# Side-chain preferences of a minibinder against a Patescibacteria nuclease domain protein

The target is a Phage-Barnase-EndoU-ColicinE5/D-RelE like nuclease 3 domain-containing protein from the Patescibacteria group, and the sequence used here may be one domain of it. The site consists mainly of β-strands and neighbouring loops.

Target sequence: MLQLTDEQFDKLKSNSEELYKSIGEIYCPYFKEKIVFNAKGLEHLKFKSKNHARSRDDQYIRLKLLHLAPKILELSKTIQGFSERKIFELNRSNHRNEKILVDVNYYEFVAVLEEVRVRIIIKKVGTAPKYFWSIIPHWKVDKITGKRKMNYGNPEDD

Starting minibinder, 92 residues: MSLSIEEALELLREFLRRRPWALESLIENGFTQEEVEEAVRSDDGSLRVDGRIIVVEFDGEVVNIIIYYPNGNRDFITLDPRSKDNENYPYQ

Predicted complex (target, then binder):
């Protein structure tokens, strides 16, 4: 287990955020369109959900792999999985609050680059542009302990 | 194009053998390769497992393993022969 000082971790985090902000948009051949690296994706590397920060180790792993995401996406001509969800969202329209049913799609790319196998998740909400959601290692399952994975059952949390 | 059951099973087995990431994903979703094959052998291409439905769909050269959940959500594992464009591992 690698132990980083607070200073070493903060430097990795700062460098990774600088990298992330420099990406902007990446053309993905599979979609034949651009994927946006926006603030939501950056926040998701650090937080599992609004009130649930990821552990330092979970953040470290994702931030360390981040540089692979744009490289893999621009080479991706196939997809490895995707997930469809329907979610009610609060919508303010014409001075009304109402819940509407919105499609949420997650697109999953599994690839090897620089001798690392990773899973990249792209998220799309309704008609909005697709954006980067997550990058996680894709290790073999340890069938005895189950410790190998970052969770495949819910792409929203991955 | 129409595949016989045996041809469909051969294609599925070859994909899963050559793509360990896909078999791992299947296992983590709580399914076995045997259950997926049983779905292929069924009359309607589906199998009910623990309140979920597995469907194996052959779309040209692409195979989708689709999991339908009771709430209407769906998950797809997509097996595409062109996926080698993204792989550096000799076993993919």
């Amino acid at each position: 287990m690698l132990q980083l000082t607070d200073e070493q971790f903060d430097k990795l985090k700062s460098n990774s955020e600088e990298l992330y902000k420099s990406i902007g948009e990446i053309y993905c051949p599979y979609f034949k369109e651009k994927i946006v690296f926006n603030a939501k994706g950056l926040e998701h590397l650090k937080f599992k959900s609004k009130n649930h920060a990821r552990s330092r180790d979970d953040q470290y792993i994702r931030l360390k792999l981040l540089h692979l995401a744009p490289k893999i996406l621009e080479l991706s001509k196939t997809i490895q999985g995707f997930s469809e969800r329907k979610i009610f969202e609060l919508n303010r329209s014409n001075h009304r609050n109402e819940k509407i049913l919105v499609d949420v799609n997650y697109y999953e790319f599994v690839a090897v680059l620089e001798e690392v196998r990773v899973r990249i998740i792209i998220k799309k909400v309704g008609t909005a542009p697709k954006y980067f959601w997550s990058i996680i290692p894709h290790w073999k399952v340890d069938k005895i302990t189950g410790k190998r994975k970052m969770n495949y059952g819910n792409p929203e949390d991955d | 194009m129409s595949l016989s059951i045996e041809e469909a099973l051969e294609l599925l087995r070859e994909f899963l053998r050559r793509r360990p990431w896909a078999l791992e994903s299947l296992i983590e979703n709580g399914f076995t390769q045997e259950e997926v094959e049983e779905a292929v052998r069924s009359d309607d291409g589906s199998l009910r497992v623990d309140g979920r439905i597995i469907v194996v769909e052959f779309d040209g050269e692409v195979v989708n393993i689709i999991i339908y959940y009771p709430n209407g959500n769906r998950d797809f594992i997509t097996l595409d022969p062109r996926s080698k464009d993204n792989e550096n591992y000799p076993y993919q």

In the starting design, binder strand 4 pairs with a target strand: Arg74, Phe76 and Thr78 form backbone hydrogen bonds with target Glu84, Phe82 and Gln80, respectively. From binder helix 2, Trp21 rests against target Gln80 and Val110.

All structures and outcomes here are computed predictions, not measurements, and real binding may differ. Each round makes one substitution in the best design so far and is judged against that design.

## Round 1: D85L

D85L, in the binder loop after strand 4, is predicted to bind far worse. Asp85 has no consistent target contact, and with leucine the binder cannot be placed reliably. No lost contact explains the result. The starting design is retained.

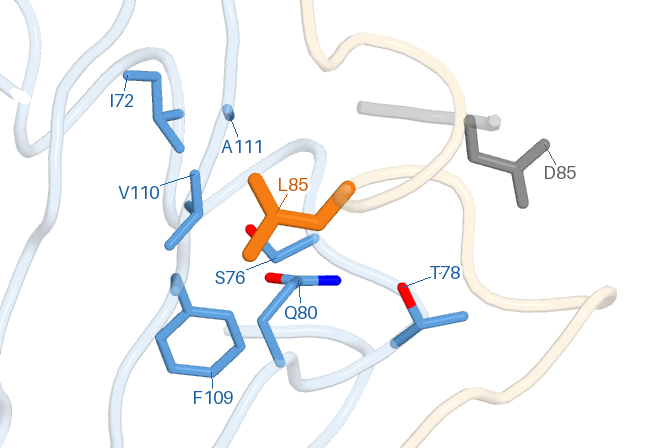
D85L, laid onto the earlier pose, with the old side chain gray, the new one orange and target residues, including Gln80, Val110 and Ala111, blue. Each close-up shows one of several predicted models, with close polar atoms joined by dashes; the description keeps to bonds found in a majority of the models.

## Round 2: N88V

In the same loop, N88V is expected to hurt greatly. Binder Asn88 only grazes target Val112, yet the valine variant has no dependable binding position. Asparagine may support a loop shape that a β-branched, nonpolar residue cannot, and it stays.

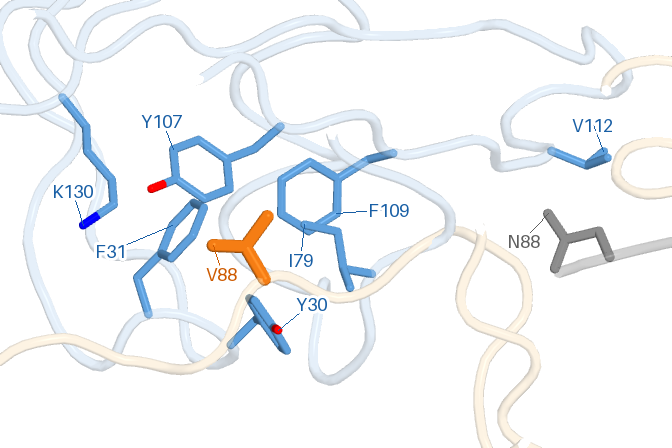
N88V, laid onto the earlier pose, with target residues including Ile79, Phe109 and Val112.

## Round 3: F76V

With F76V in strand 4, the design is predicted to bind better. Binder Phe76 lies against target Phe82 and Glu84. Valine gives up the Glu84 contact but keeps both the packing and the backbone hydrogen bond with Phe82. The pose shifts, and binder Asn73 gains a hydrogen bond to the backbone of target Lys86.

Valine favours β-strands, and its smaller size may let the paired strands settle together more comfortably. F76V is carried forward.

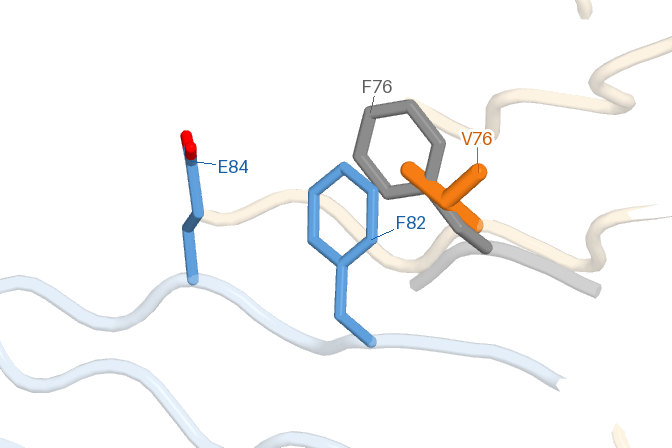
F76V beside target Phe82 and Glu84.

## Round 4: D75P

The strand 4 substitution D75P is predicted to bind far worse. Binder Asp75 makes a hydrogen bond to target Ser83 and a salt bridge with target Arg85, whereas the proline variant yields no credible complex. Proline removes the carboxylate and also tends to distort strands, so either effect could be responsible. Asp75 is kept.

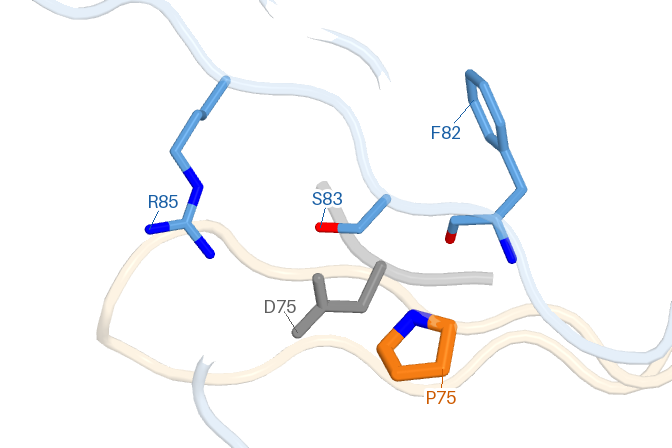
D75P with target Phe82, Ser83 and Arg85.

## Round 5: N73Y

N73Y, also in strand 4, is expected to hurt. Binder Asn73 sits against target Arg85 and hydrogen bonds to the Lys86 backbone. The variant adopts a different pose, in which tyrosine meets target Ile72, Leu75 and Ala111 and hydrogen bonds to Ser76. These contacts apparently fail to compensate for the original arrangement, and the substitution is dropped.

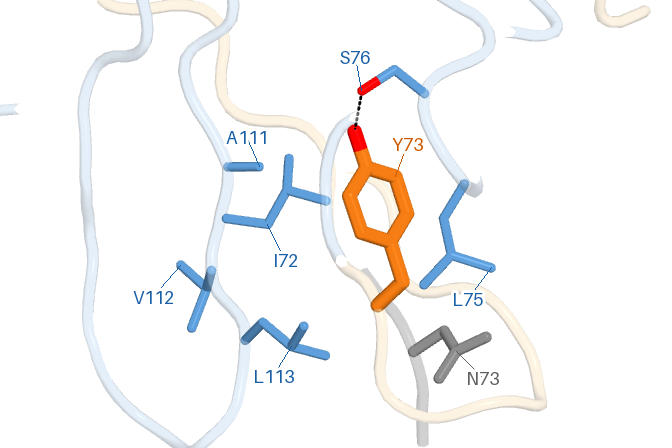
N73Y, with the old binder laid onto the new pose, near target Ile72, Leu75, Ser76 and Ala111.

## Round 6: N73H

At the same position, N73H is predicted to bind far worse. In place of the asparagine's contacts with target Arg85 and Lys86, no well-defined interface emerges. Histidine and tyrosine can both form hydrogen bonds, so the two results suggest that a ring fits here less well than a compact amide. Asn73 remains.

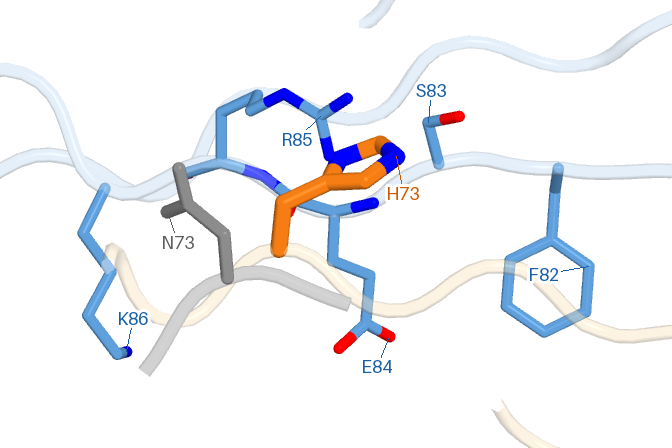
N73H, laid onto the earlier pose, along target residues Phe82 to Lys86.

## Round 7: R82D

The charge reversal R82D, in the loop after strand 4, is expected to hurt severely. Binder Arg82 has only glancing contact with target Lys77 and Thr78, but aspartate leaves the binder's placement uncertain. Such light contacts do not explain so large an effect, which might arise within the binder itself. Arg82 is retained.

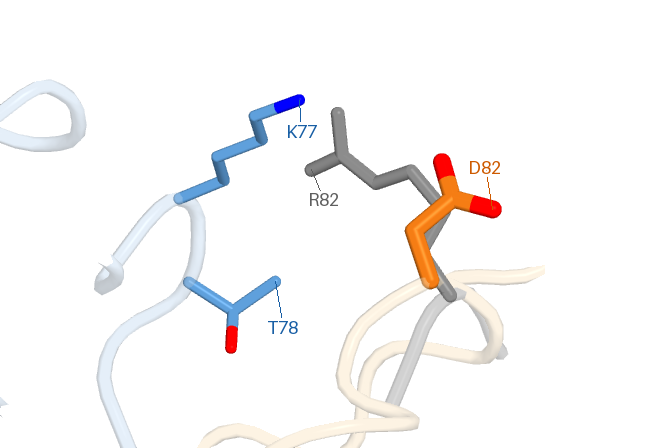
R82D near target Lys77 and Thr78.

## Round 8: I77V

Shortening a strand 4 side chain with I77V gives a design predicted to bind far worse. Binder Ile77 just brushes target Gln80 and Gly81, and the valine variant finds no reliable pose. The missing methyl group may matter to the packing that supports the strand, although the target contacts cannot establish this. Ile77 stays.

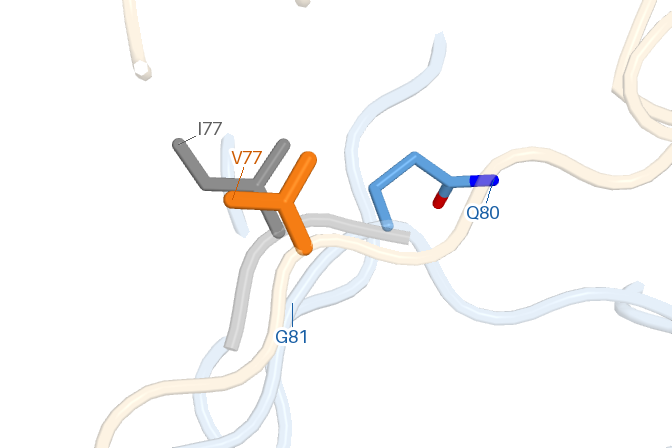
I77V next to target Gln80 and Gly81.

## Round 9: D85L

D85L, now made in the design carrying Val76, is predicted to bind far better. Where binder Asp85 has no lasting contact, leucine packs against target Leu75 and forms a backbone hydrogen bond with target Val112. The pose shifts, and binder Asn86 comes to rest on target Gln80.

A nonpolar side chain plausibly anchors the loop on a hydrophobic patch where a carboxylate would be costly to bury. The only sequence difference from the round 1 variant is F76V, so the predicted benefit of leucine depends on that background. D85L is carried forward.

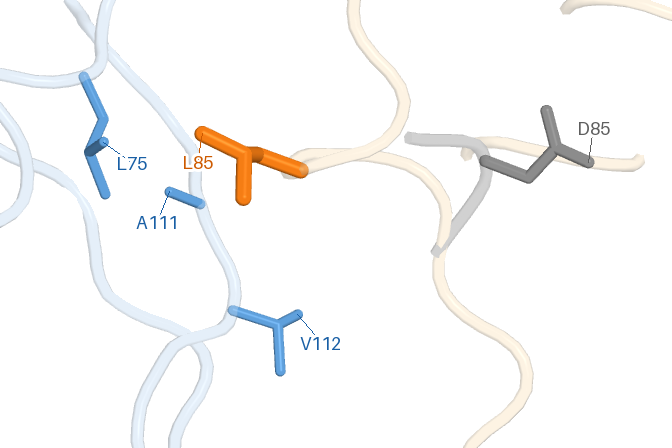
D85L, with the old binder laid onto the new pose, beside target Leu75, Ala111 and Val112.

## Round 10: I77L

Back in strand 4, I77L is expected to hurt greatly. Binder Ile77 skims target Gln80, and leucine makes similarly faint contact with Gln80 and Gly81, so the interface offers little explanation. Valine keeps isoleucine's β-branching and leucine keeps its size, yet neither replaces it, which suggests that both properties matter. The best design so far is unchanged.

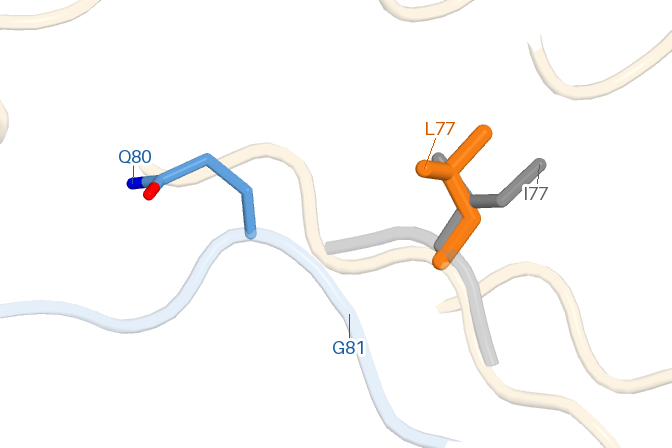
I77L with target Gln80 and Gly81.

## Round 11: W21H

In helix 2, W21H is predicted to bind far worse. Binder Trp21 covers target Gln80, Val110 and His138, while histidine reaches only Gln80. The hydrogen bond from binder Glu24 to target His138 also disappears. The smaller, more polar ring probably cannot span the surface that the indole covers, and Trp21 is kept.

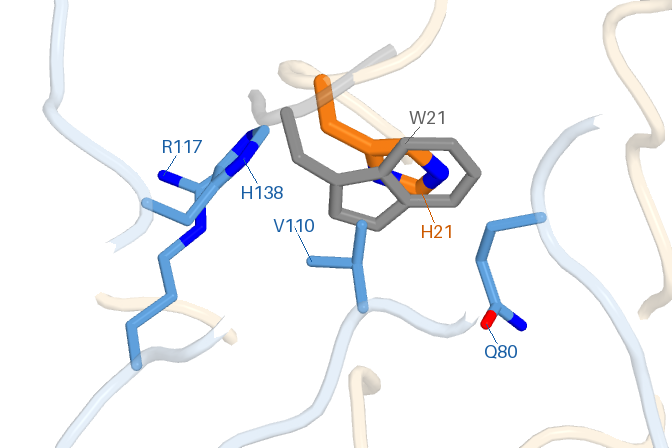
W21H among target Gln80, Val110, Arg117 and His138.

## Round 12: R74Q

R74Q, in strand 4, is expected to hurt severely. Binder Arg74 lies along target Phe82, forms a salt bridge and a backbone pairing with Glu84, and makes a backbone hydrogen bond to Arg85. With glutamine, no trustworthy pose is obtained. A neutral amide cannot preserve the salt bridge, which may help hold the strands in register. Arg74 stays.

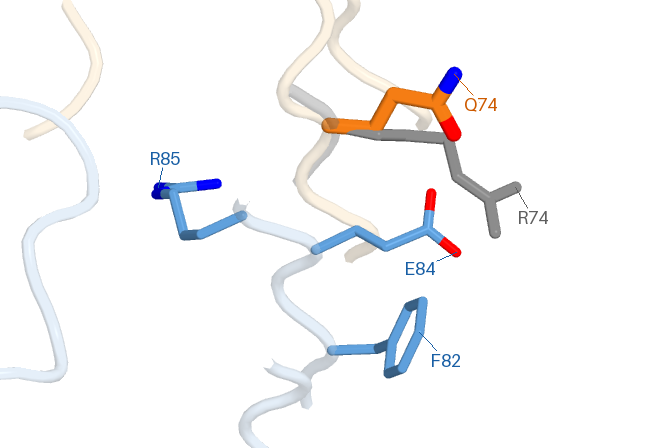
R74Q, laid onto the earlier pose, with target Phe82, Glu84 and Arg85.

## Round 13: R74N

The R74N variant is predicted to bind far worse. The arginine's contacts with target Phe82, Glu84 and Arg85 again give way to a poorly defined complex. Asparagine is neutral and even shorter than glutamine, consistent with a need for charge, reach or both. The substitution is discarded.

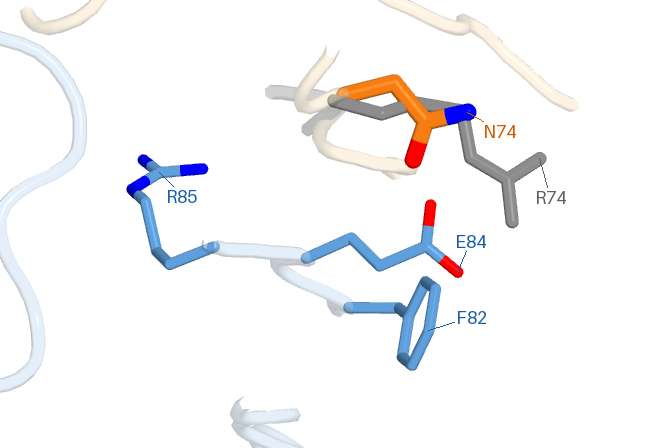
R74N, laid onto the earlier pose, beside target Phe82, Glu84 and Arg85.

## Round 14: N29R

N29R, in helix 2, is expected to help. Binder Asn29 makes marginal contact with target Tyr152 and Gly153, whereas the arginine lies close to target Arg119. Like charges would ordinarily repel, so the contacts do not explain the gain. N29R is carried forward alongside F76V and D85L.

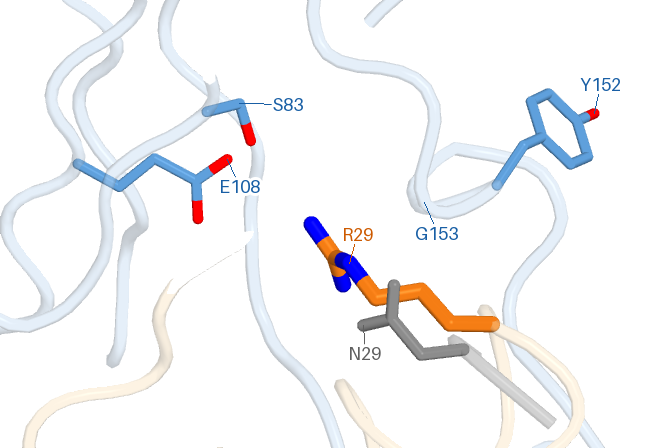
N29R with target Ser83, Glu108, Tyr152 and Gly153.

## Round 15: W21Q

With W21Q in helix 2, the design is predicted to bind far worse. Binder Trp21 here lies against target Gln80 and Val110. Glutamine touches Val110 and His138 instead, and binder Arg29 is no longer close to target Arg119. As with histidine, a smaller polar side chain seems a poor replacement for the broad indole surface. Trp21 remains.

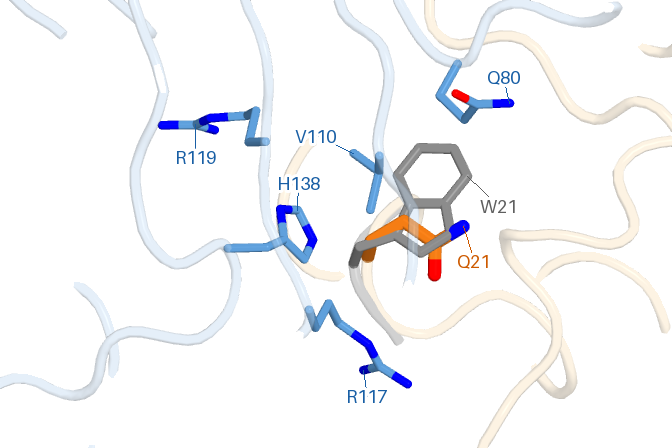
W21Q among target Gln80, Val110, Arg117, Arg119 and His138.

## Round 16: L85A

The loop substitution L85A is expected to hurt. Binder Leu85 nestles against target Leu75 and Ala111 and hydrogen bonds to the Val112 backbone, while alanine scarcely reaches Ala111 and Val112. Binder Arg29 also loses its proximity to target Arg119.

Alanine could make the same backbone hydrogen bond, so its loss suggests that the larger side chain holds the loop in position. Leu85 is retained.

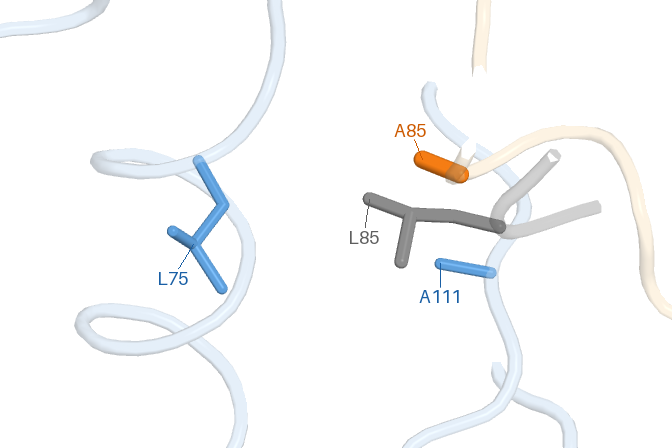
L85A beside target Leu75 and Ala111.

## Round 17: R74S

In strand 4, R74S is predicted to bind far worse. Binder Arg74 engages target Phe82, Glu84 and Arg85, but the serine variant has no convincing placement. Like glutamine and asparagine, serine removes both length and charge, so their contributions cannot be separated. Arg74 is kept.

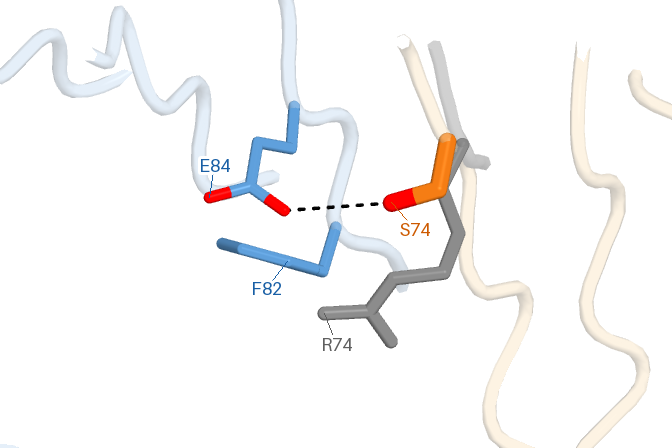
R74S, laid onto the earlier pose, with target Phe82 and Glu84.

## What the predictions favour

The best design overall is that of round 14, carrying N29R, F76V and D85L. It is predicted to bind far better than the starting design, and its interface is modelled with confidence.

Final sequence: MSLSIEEALELLREFLRRRPWALESLIERGFTQEEVEEAVRSDDGSLRVDGRIIVVEFDGEVVNIIIYYPNGNRDVITLDPRSKLNENYPYQ

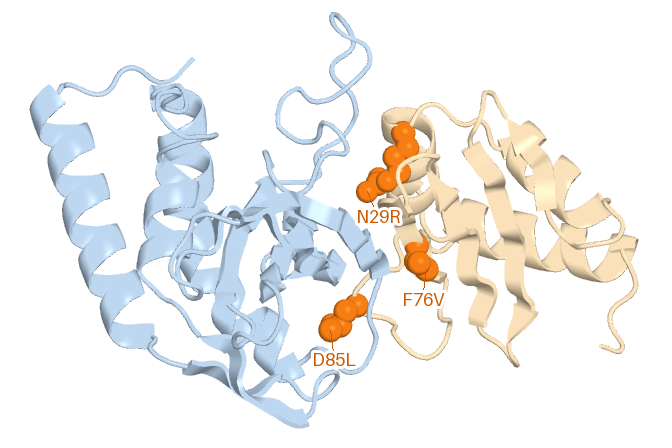
The whole final complex, with the target pale blue, the binder pale orange and the side chains that differ from the start as orange spheres.

The predictions favour a binder strand paired with the target from Gln80 to Glu84. Along it, they prefer a compact amide at binder position 73, a long, positive side chain at 74 facing target Glu84, and valine over phenylalanine at 76. Binder Asp75 complements target Ser83 and Arg85, although it is compared only with proline, and binder Thr78 continues the backbone pairing.

Hydrophobic contacts support this strand. Binder position 21 favours tryptophan against target Gln80 and Val110, and position 85 favours leucine against target Leu75 and Ala111, provided binder Val76 is present. Arginine is preferred to asparagine at binder position 29, for reasons that remain unclear.

In the binder, the predictions argue against rings at 73, shorter neutral residues at 74, proline at 75, smaller polar residues at 21 and trimming Leu85 to alanine. They also favour keeping Ile77, Arg82 and Asn88, where every substitution tried is expected to hurt greatly even though these residues make little contact with the target.